# Steps in redesigning a three-helix minibinder against the regulator MntR

The target was the bacterial transcriptional regulator MntR, a manganese-responsive protein that controls genes by binding DNA. Structures and outcomes alike were computed, not measured: each verdict on binding is a model's estimate from the predicted interface.

Target, MntR: MASETVENYLKALHTLCEESPTGEAGLAKLATLLGVTKGTATSMVKRLVAMKLAKAQRYGGITLTASGKAAALDVLRRHRLIETFLVHTLGFDWSEVHAEAERLEHAVSPRLLDRLDVFLGRPTADPHGDPIPDAKGRIPGGNSTRTPARPLSECAKGSRVRIARIRNQSESFLKLLDAHKIRPGTIVTVTTIDPVAGTLELSTTPASARTKPLVLSTASAEGIAVEG

Starting binder, 77 residues: GPTPQERRNYRELRRILQEDLESQRRPFTAFAEVSPDMSPEQAERRVRTLEAFFDQILEKMERDPALQRRFLAVLLQ

Structure prediction before any mutation:
């Protein structure tokens, strides 16, 4: 019943709704994220509505039903557990792992996924800091820290914060962060804010004697969640 | 290097995977997400994707016997 295409749309819709200030996904962003035409996306959204997995809102926004969200979280769990296994166990590069996880997420059975989850120690976050839903669709580790996450772009000069989640997972951006040894769990200090240039500078802790600061645009920093 | 027990564990995992690849029934298909509702072509693609995944696992475990032991303990119970 649920095809790979349906699963991909549900995953994308959940992601867009989570990132949206209104909680609604836009059709244009959905089509872009999935690499399809708006007409193709419209047709599939209509199908998802007929399947009672999504709702079309009055002004064209899209949300997931409870069933659609449960299905989306199940796909995200598979994706994020597989990414964690590929990076932490098999040594895949965190900047290149997404495509391999997408290939595998539809092929791995619940039995194998449970064994990977046990093997990994029931992780609560993937290599990018994205939360991993449990088998019941809950985010079991997401609330255990109870540290409010905020965008790095909102931090003041001198802030010492822990990197929690990297939302921009493009290959080039993740390679930039990796070159500066910045990943979820890394503690950084905001050393400079230049409001005219619209940039921030970070230093890591611990840093080598020759570590150069990472300079990020405010827009790039907005996509990094931090704690502390 | 690996201990004699670690080499036996690796050979056991490799034997199980190799038997699954050679079997018409594909006992490893219990690890693949297939259903009676999908086309035979779709089911075969998923099984082959899983087989390639296990080949990568076997390659990595050859160089890491502690990892091999942990994975076998979980996979085979």
């Amino acid at each position: 019943m649920a095809s790979e295409t349906v699963e991909n749309y549900l995953k994308a819709l959940h992601t867009l709704c989570e990132e949206s200030p209104t909680g609604e996904a836009g059709l244009a962003k959905l089509a872009t994220l999935l690499g399809v035409t708006k007409g193709t996306a419209t047709s599939m959204v209509k199908r998802l509505v007929a399947m009672k997995l999504a709702k079309a809102q009055r002004y064209g926004g899209i949300t997931l039903t409870a069933s659609g969200k449960a299905a989306a979280l199940d796909v995200l769990r598979r994706h994020r557990l597989i990414e964690t296994f590929l990076v932490h166990t098999l040594g895949f590069d965190w900047s290149e792992v997404h495509a391999e996880a997408e290939r595998l997420e539809h092929a791995v059975s619940p039995r194998l996924l449970d064994r990977l989850d046990v093997f990994l120690g029931r992780p609560t976050a993937d290599p990018h800091g994205d939360p991993i839903p449990d088998a019941k669709g809950r985010i079991p580790g997401g609330n255990s820290t109870r540290t409010p996450a905020r965008p790095l772009s909102e931090c003041a000069k001198g802030s010492r914060v822990r990197i929690a989640r990297i939302r921009n997972q493009s290959e080039s951006f993740l390679k930039l962060l990796d070159a500066h040894k910045i990943r979820p769990g890394t503690i950084v200090t905001v050393t400079t804010i230049d409001p005219v240039a619209g940039t921030l500078e970070l230093s890591t802790t611990p840093a080598s004697a020759r570590t150069k600061p990472l300079v990020l645009s405010t827009a790039s920093a907005e996509g990094i969640a931090v704690e502390g | 290097g690996p201990t004699p027990q670690e080499r036996r564990n690796y050979r056991e995992l490799r034997r199980i995977l190799q038997e699954d690849l050679e079997s018409q029934r594909r006992p490893f298909t219990a690890f693949a997400e297939v259903s009676p509702d999908m086309s035979p072509e779709q089911a075969e693609r998923r099984v082959r994707t899983l087989e390639a995944f296990f080949d990568q696992i076997l390659e990595k475990m050859e160089r890491d016997p502690a990892l091999q032991r942990r994975f076998l303990a979980v996979l085979l119970q």

## The site and the starting contacts

The binder was modelled against a largely nonpolar face of the target, lined by Phe85, Leu86, Leu90, Leu104, Leu112, Leu116 and Phe119. Polar and charged groups bordered it, among them the target's Glu4, Ser109, Arg111 and Arg115.

All three binder helices took part. In helix 1, Phe31 packed on the target's Arg111 and Leu112, and Glu33 lay against Ala107. In helix 2, Arg46 formed a salt bridge with the target's Glu4, while Leu50, Phe53, Phe54 and Ile57 supplied nonpolar contacts. In helix 3, Leu67, Arg70, Phe71 and Val74 gathered around the target's Phe119.

Each step below was built on the best design so far, and its replacements were carried forward only if the prediction improved.

## Helices 2 and 3 against Phe85 and Phe119

Step 1 combined three replacements: methionine in place of Phe53, methionine in place of Leu67 and glutamine in place of Leu75. Phe53 had packed on the target's Phe85, Leu86 and Leu104, and Leu67 on Thr89 and Phe119, while the backbone of residue 75 had hydrogen-bonded to Arg115. Together the changes were predicted to weaken binding strongly, and the starting design remained the best so far. The model gave no dependable placement for the new side chains, so no contacts can be read. One plausible factor is the loss of an aromatic ring at position 53, but the three effects cannot be separated.

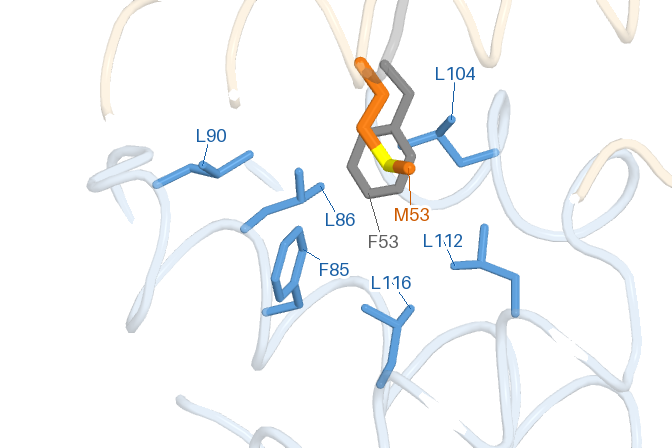
Methionine in place of Phe53, with the old side chain in gray, the new one in orange and the target's Phe85, Leu86, Leu90, Leu104, Leu112 and Leu116 in blue. Here and below, any dashes link polar atoms that lie close in one sampled model; some don't hold up in repeat predictions, and the text doesn't count them.

Step 2 was a single replacement, tyrosine in place of Phe71. The phenylalanine had packed on two aromatic residues of the target, Phe85 and Phe119. Affinity was expected to fall sharply, and the change was dropped. Its pose was too uncertain to show what tyrosine would touch. Tyrosine keeps the ring but adds a polar hydroxyl, which may be poorly suited to such nonpolar surroundings.

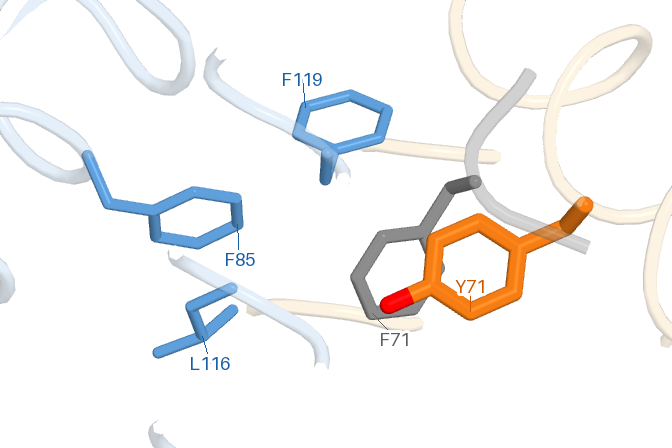
Tyrosine in place of Phe71, laid onto the earlier design's pose, near the target's Phe85, Leu116 and Phe119.

Step 3 brought methionine in place of Phe53 again, now with asparagine in place of Arg70 and glutamate in place of Leu75. Arg70 had packed on the target's Phe119 and hydrogen-bonded to its backbone; the roles of Phe53 and residue 75 were as before. The trio was predicted to diminish binding by a wide margin, leaving the starting design in place. Again the placement was unreliable. Asparagine is shorter than arginine and may not have covered Phe119 as well, though any of the three changes could have contributed.

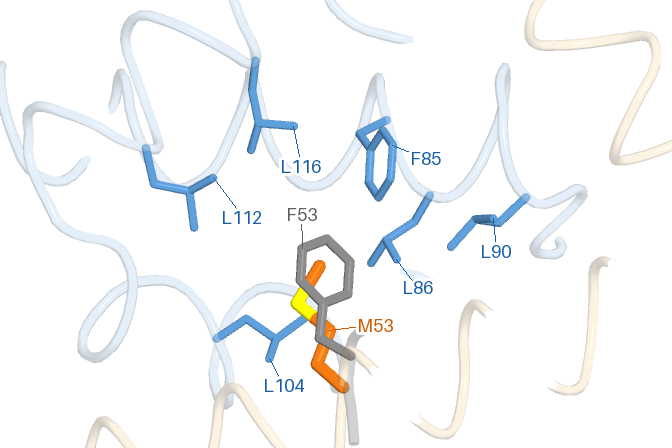
Methionine in place of Phe53 in the step 3 variant, near the target's Phe85, Leu86, Leu90, Leu104, Leu112 and Leu116.

Step 4 tested tryptophan in place of Val74. The valine had packed on the target's Arg115, Val118 and Phe119, and its backbone had hydrogen-bonded to Arg115. This was expected to reduce affinity, and valine stayed. Trp74 still packed on Arg115 and Phe119, but the contact with Val118 and the backbone hydrogen bond were gone, and the binder's Phe71 no longer packed on the target's Phe85. The likely reason is size: the larger side chain seems to have disturbed its neighbors.

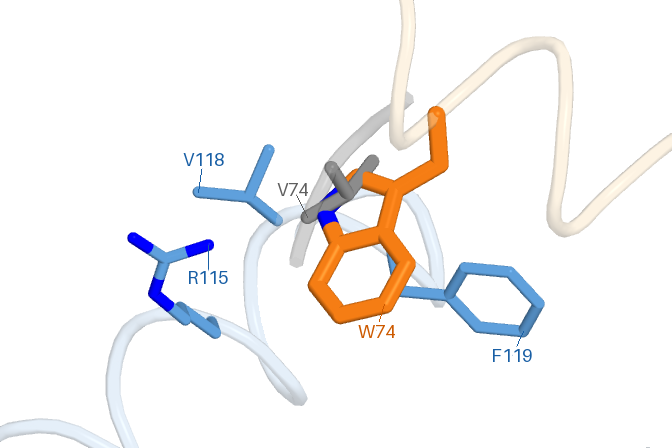
Tryptophan in place of Val74, near the target's Arg115, Val118 and Phe119.

Step 5 joined valine in place of Ala32, tyrosine in place of Gln56 and histidine in place of Leu75. Ala32 had only grazed the target's Ala107 and Ser109, and Gln56 had made equally light contact with Phe92 and Glu100. Residue 75 had contributed its backbone hydrogen bond to Arg115. A large loss of binding was predicted, so none of the three was kept. With no trustworthy pose, the contacts do not explain the result or single out a replacement.

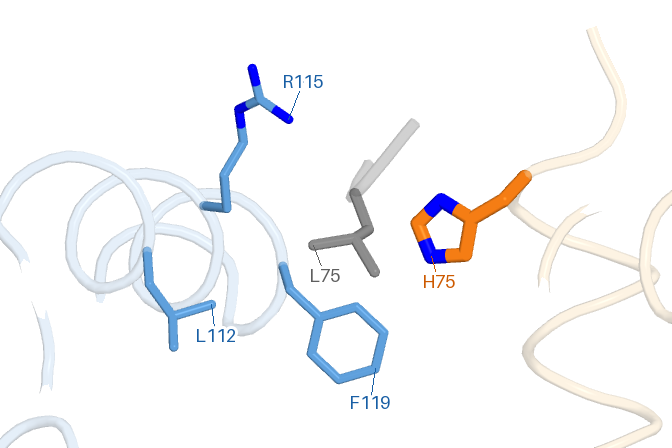
Histidine in place of Leu75, laid onto the earlier design's pose, near the target's Leu112, Arg115 and Phe119.

Step 6 returned to position 71 with glycine in place of Phe71, the residue that packed on the target's Phe85 and Phe119. The model predicted weaker binding, and phenylalanine was retained. Gly71 made only slight contact with Phe119 and none with Phe85. With no side chain, glycine probably gave up most of the nonpolar contact here.

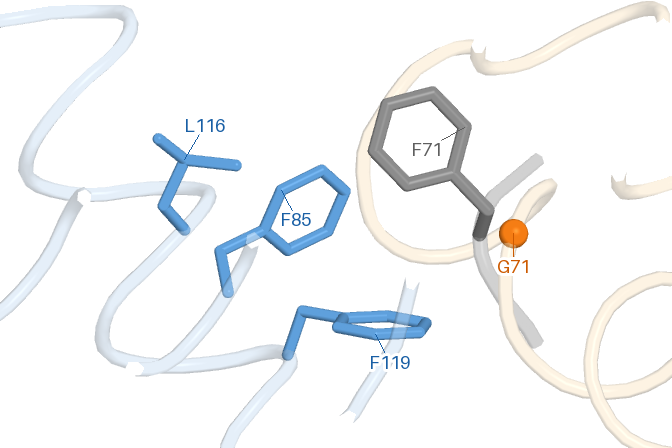
Glycine in place of Phe71, near the target's Phe85, Leu116 and Phe119.

## Around Ala107, Ser109 and Arg115

Step 7 put phenylalanine in place of Glu33, asparagine in place of Gln56 and glutamate in place of Leu67. Glu33 had packed on the target's Ala107 and shared a backbone hydrogen bond with it, Gln56 had touched Phe92 and Glu100 lightly, and Leu67 had packed on Thr89 and Phe119. As a set, they were expected to reduce affinity, and the starting design still led. Phe33 kept the backbone hydrogen bond and packed on the target's Met1 and Ser109. Asn56 made light contact with Leu90 and Phe92, while Glu67 kept Phe119 but lost Thr89. A charged side chain in place of leucine beside Phe119 is a plausible cost, though not an isolated one.

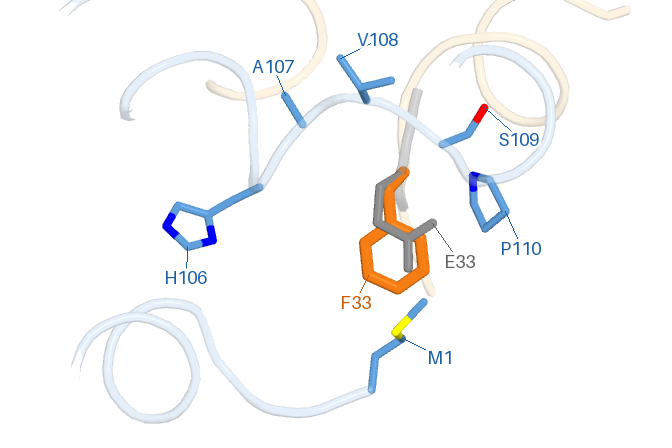
Phenylalanine in place of Glu33, near the target's Met1, His106, Ala107, Val108, Ser109 and Pro110.

Step 8 combined serine in place of Phe31, tryptophan in place of Val74 and tyrosine in place of Leu75. Phe31 had packed on the target's Arg111 and Leu112 and hydrogen-bonded with Ser109 through its backbone. Val74 had packed on Arg115, Val118 and Phe119, and the backbones of residues 74 and 75 had both hydrogen-bonded to Arg115. Binding was predicted to weaken, and nothing was carried forward. Ser31 had no steady contact, whereas Trp74 packed on Arg115, Leu116, Val118 and Phe119, and Tyr75 on Arg115. The binder's Asp20 gained a salt bridge with the target's Arg111, but Glu33 lost its contacts with Ala107 and Arg46 its salt bridge with Glu4. Small, polar serine could not replace the nonpolar packing of Phe31, which may be part of the reason.

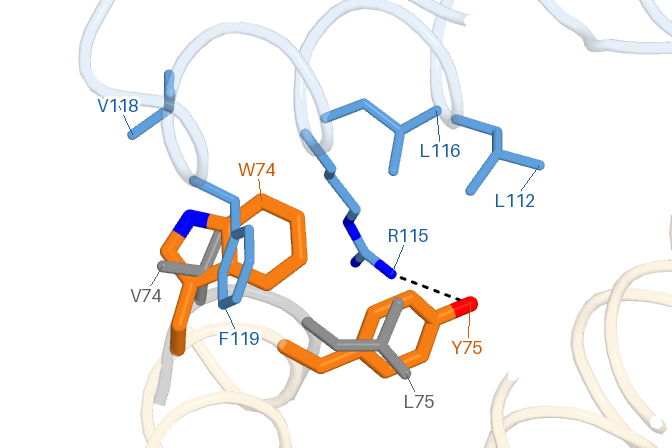
Tryptophan in place of Val74 and tyrosine in place of Leu75, near the target's Leu112, Arg115, Leu116, Val118 and Phe119.

Step 9 was histidine in place of Leu50, a helix 2 residue that had packed on the target's Leu112. This replacement was predicted to strengthen binding, and it became part of the best design so far. His50 packed on the target's Ala107 instead, and the whole pose shifted. Asp20 gained a hydrogen bond to Ser109, Thr49 packed on Arg103 and Phe71 on Leu116, while Phe31 lost its contacts with Ser109 and Arg111. Polar histidine may suit this mixed border better than leucine, but the shift makes the cause uncertain.

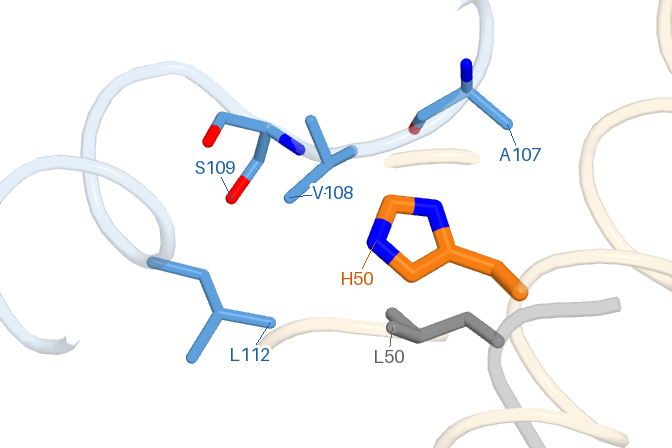
Histidine in place of Leu50, near the target's Ala107, Val108, Ser109 and Leu112.

## Helix 1 along Ser109 and Arg111

Step 10, now built on the His50 design, placed glutamine in place of Phe31, phenylalanine in place of Asp37 and isoleucine in place of Val74. In the shifted pose neither Phe31 nor Asp37 had a steady contact, while Val74 still packed on the target's Arg115, Val118 and Phe119 and hydrogen-bonded to Arg115 through its backbone. The combination was predicted to diminish binding, so the His50 design held its place. Gln31 remained without contact, Phe37 only brushed the target's Ser3 and Arg47, and Ile74 kept the packing but not the backbone hydrogen bond. That lost bond may have mattered, but the contacts do not settle it.

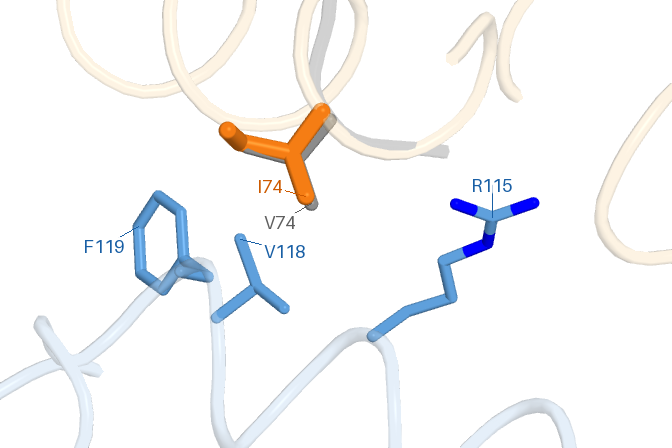
Isoleucine in place of Val74, near the target's Arg115, Val118 and Phe119.

Step 11 tried arginine in place of Gln24, which had lain lightly against the target's Ala107 and Ser109. Arginine was expected to reduce affinity, and glutamine stayed. Arg24 packed on Ser109, but the binder's His50 lost its packing on Ala107. A positive charge may be unwelcome near the target's Arg111.

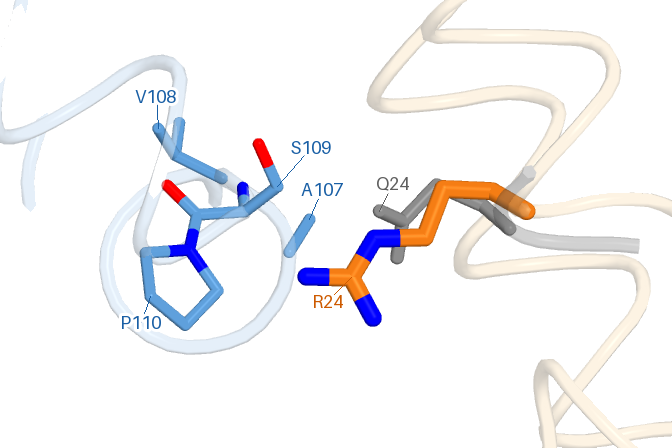
Arginine in place of Gln24, near the target's Ala107, Val108, Ser109 and Pro110.

Step 12 used lysine in place of Gln24, at the same light contact with Ala107 and Ser109. Here the predicted loss of binding was large, and the replacement was rejected. No reliable pose emerged to show lysine's contacts. Its positive charge raises the same concern as arginine's, though the contacts cannot confirm it.

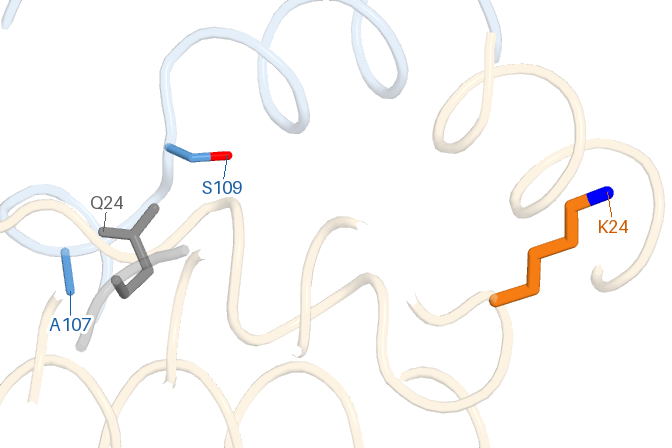
Lysine in place of Gln24, laid onto the earlier design's pose, near the target's Ala107 and Ser109.

Step 13 made three replacements: glutamine in place of Ser23, glutamate in place of Pro27 and alanine in place of Glu44. None of the old residues had a steady contact with the target. Together they were predicted to boost binding greatly, and all three were carried forward. Gln23 packed on the target's Arg111, and Glu27 formed a salt bridge with it; Ala44 touched nothing. Asp20 also formed a salt bridge with Arg111, and Gln24 hydrogen-bonded to it. Negative charge facing a positive arginine is the likeliest reason, although the share of each replacement is unknown.

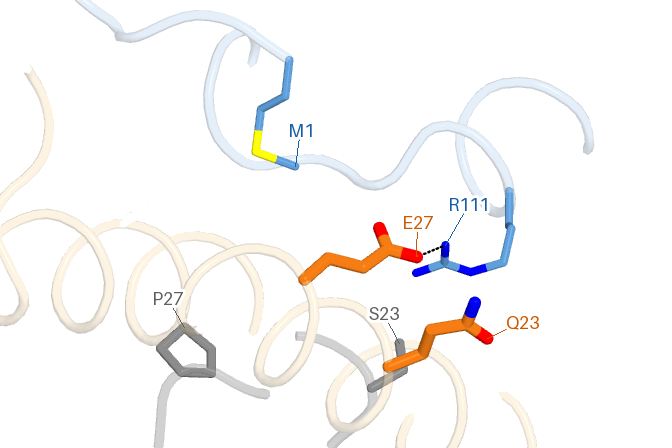
Glutamine in place of Ser23 and glutamate in place of Pro27, near the target's Met1 and Arg111.

## Leu75 by Arg115, and Gln24 by Ala107

Step 14 set methionine in place of Leu75, which now packed on the target's Arg115. Predicted binding was essentially unchanged, so leucine was kept. Met75 packed on Leu112 and Arg115, and its backbone hydrogen-bonded to Arg111. Meanwhile, Asp20 lost its salt bridge with Arg111, and Gln23 and Gln24 lost their contacts with that residue. Gains and losses may have offset each other between two nonpolar side chains.

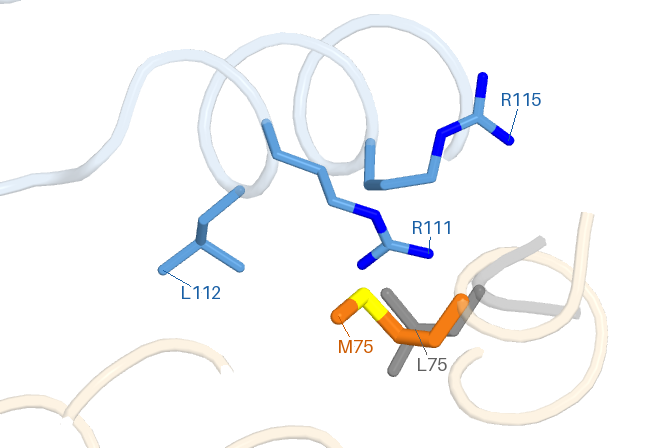
Methionine in place of Leu75, near the target's Arg111, Leu112 and Arg115.

Step 15 examined tyrosine in place of Gln24. By now the glutamine side chain hydrogen-bonded to the backbone of the target's Ala107 and to Arg111, and it packed on Ser109. Tyrosine was predicted to weaken binding, and the step 13 design remained the best. Tyr24 kept the hydrogen bond to Ala107 and packed on Ala107 and Ser109, but lost the one to Arg111. Phe28 and Phe71 also lost packing, on Ala107 and Phe85 respectively. The missing polar contact with Arg111 may explain part of the drop.

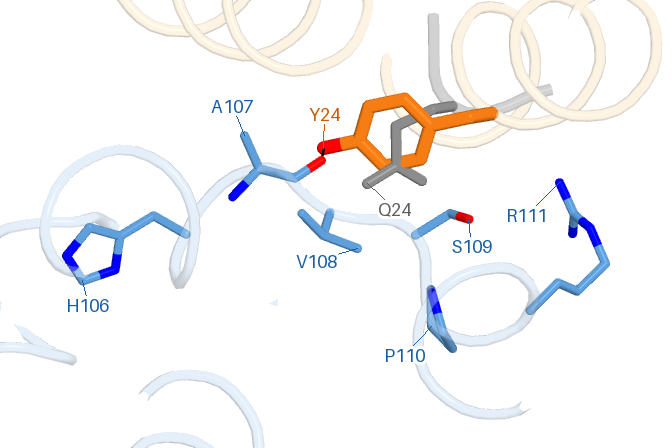
Tyrosine in place of Gln24, near the target's His106, Ala107, Val108, Ser109, Pro110 and Arg111.

The best design overall was therefore the one from step 13, carrying His50, Gln23, Glu27 and Ala44. Its binding was predicted to be much stronger than that of the starting design.

Final binder: GPTPQERRNYRELRRILQEDLEQQRREFTAFAEVSPDMSPEQAARRVRTHEAFFDQILEKMERDPALQRRFLAVLLQ

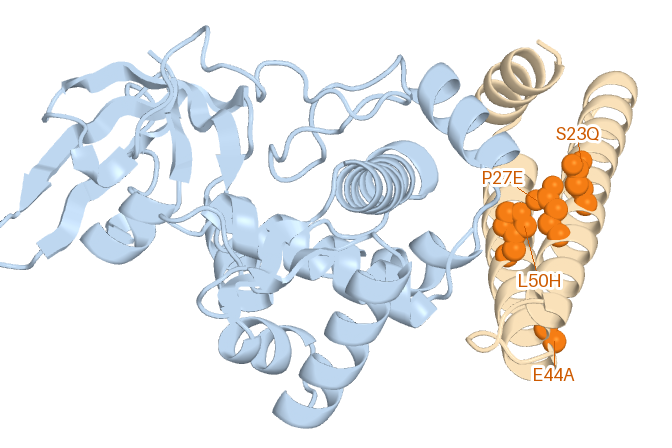
The whole final complex, with the target in pale blue, the binder in pale orange and the side chains that differ from the start as orange spheres.

## What this target wants from a binder

The predictions favor a nonpolar core with a polar, partly acidic border. At position 71, phenylalanine is best supported: both the added hydroxyl of tyrosine and the missing side chain of glycine were costly beside the target's Phe85 and Phe119. Phe53, Phe54, Ile57 and Leu67 extend that nonpolar surface. Replacing Phe53 or Leu67 coincided with losses, but only alongside other changes.

Position 74 favors valine over bulky tryptophan; isoleucine was not tested alone. Position 75 accepts leucine or methionine about equally, while its polar replacements were tried only in combinations. At position 50, histidine is favored over leucine.

Along helix 1, the target's Arg111 appears to favor acidic partners such as Asp20 and Glu27, with Gln23 beside them. Position 24 favors neutral, polar glutamine, which can reach both Ala107 and Arg111; arginine, lysine and tyrosine all fared worse. The main things to avoid are added positive charge at position 24, excess bulk at position 74, and polarity or lost side-chain contact at position 71.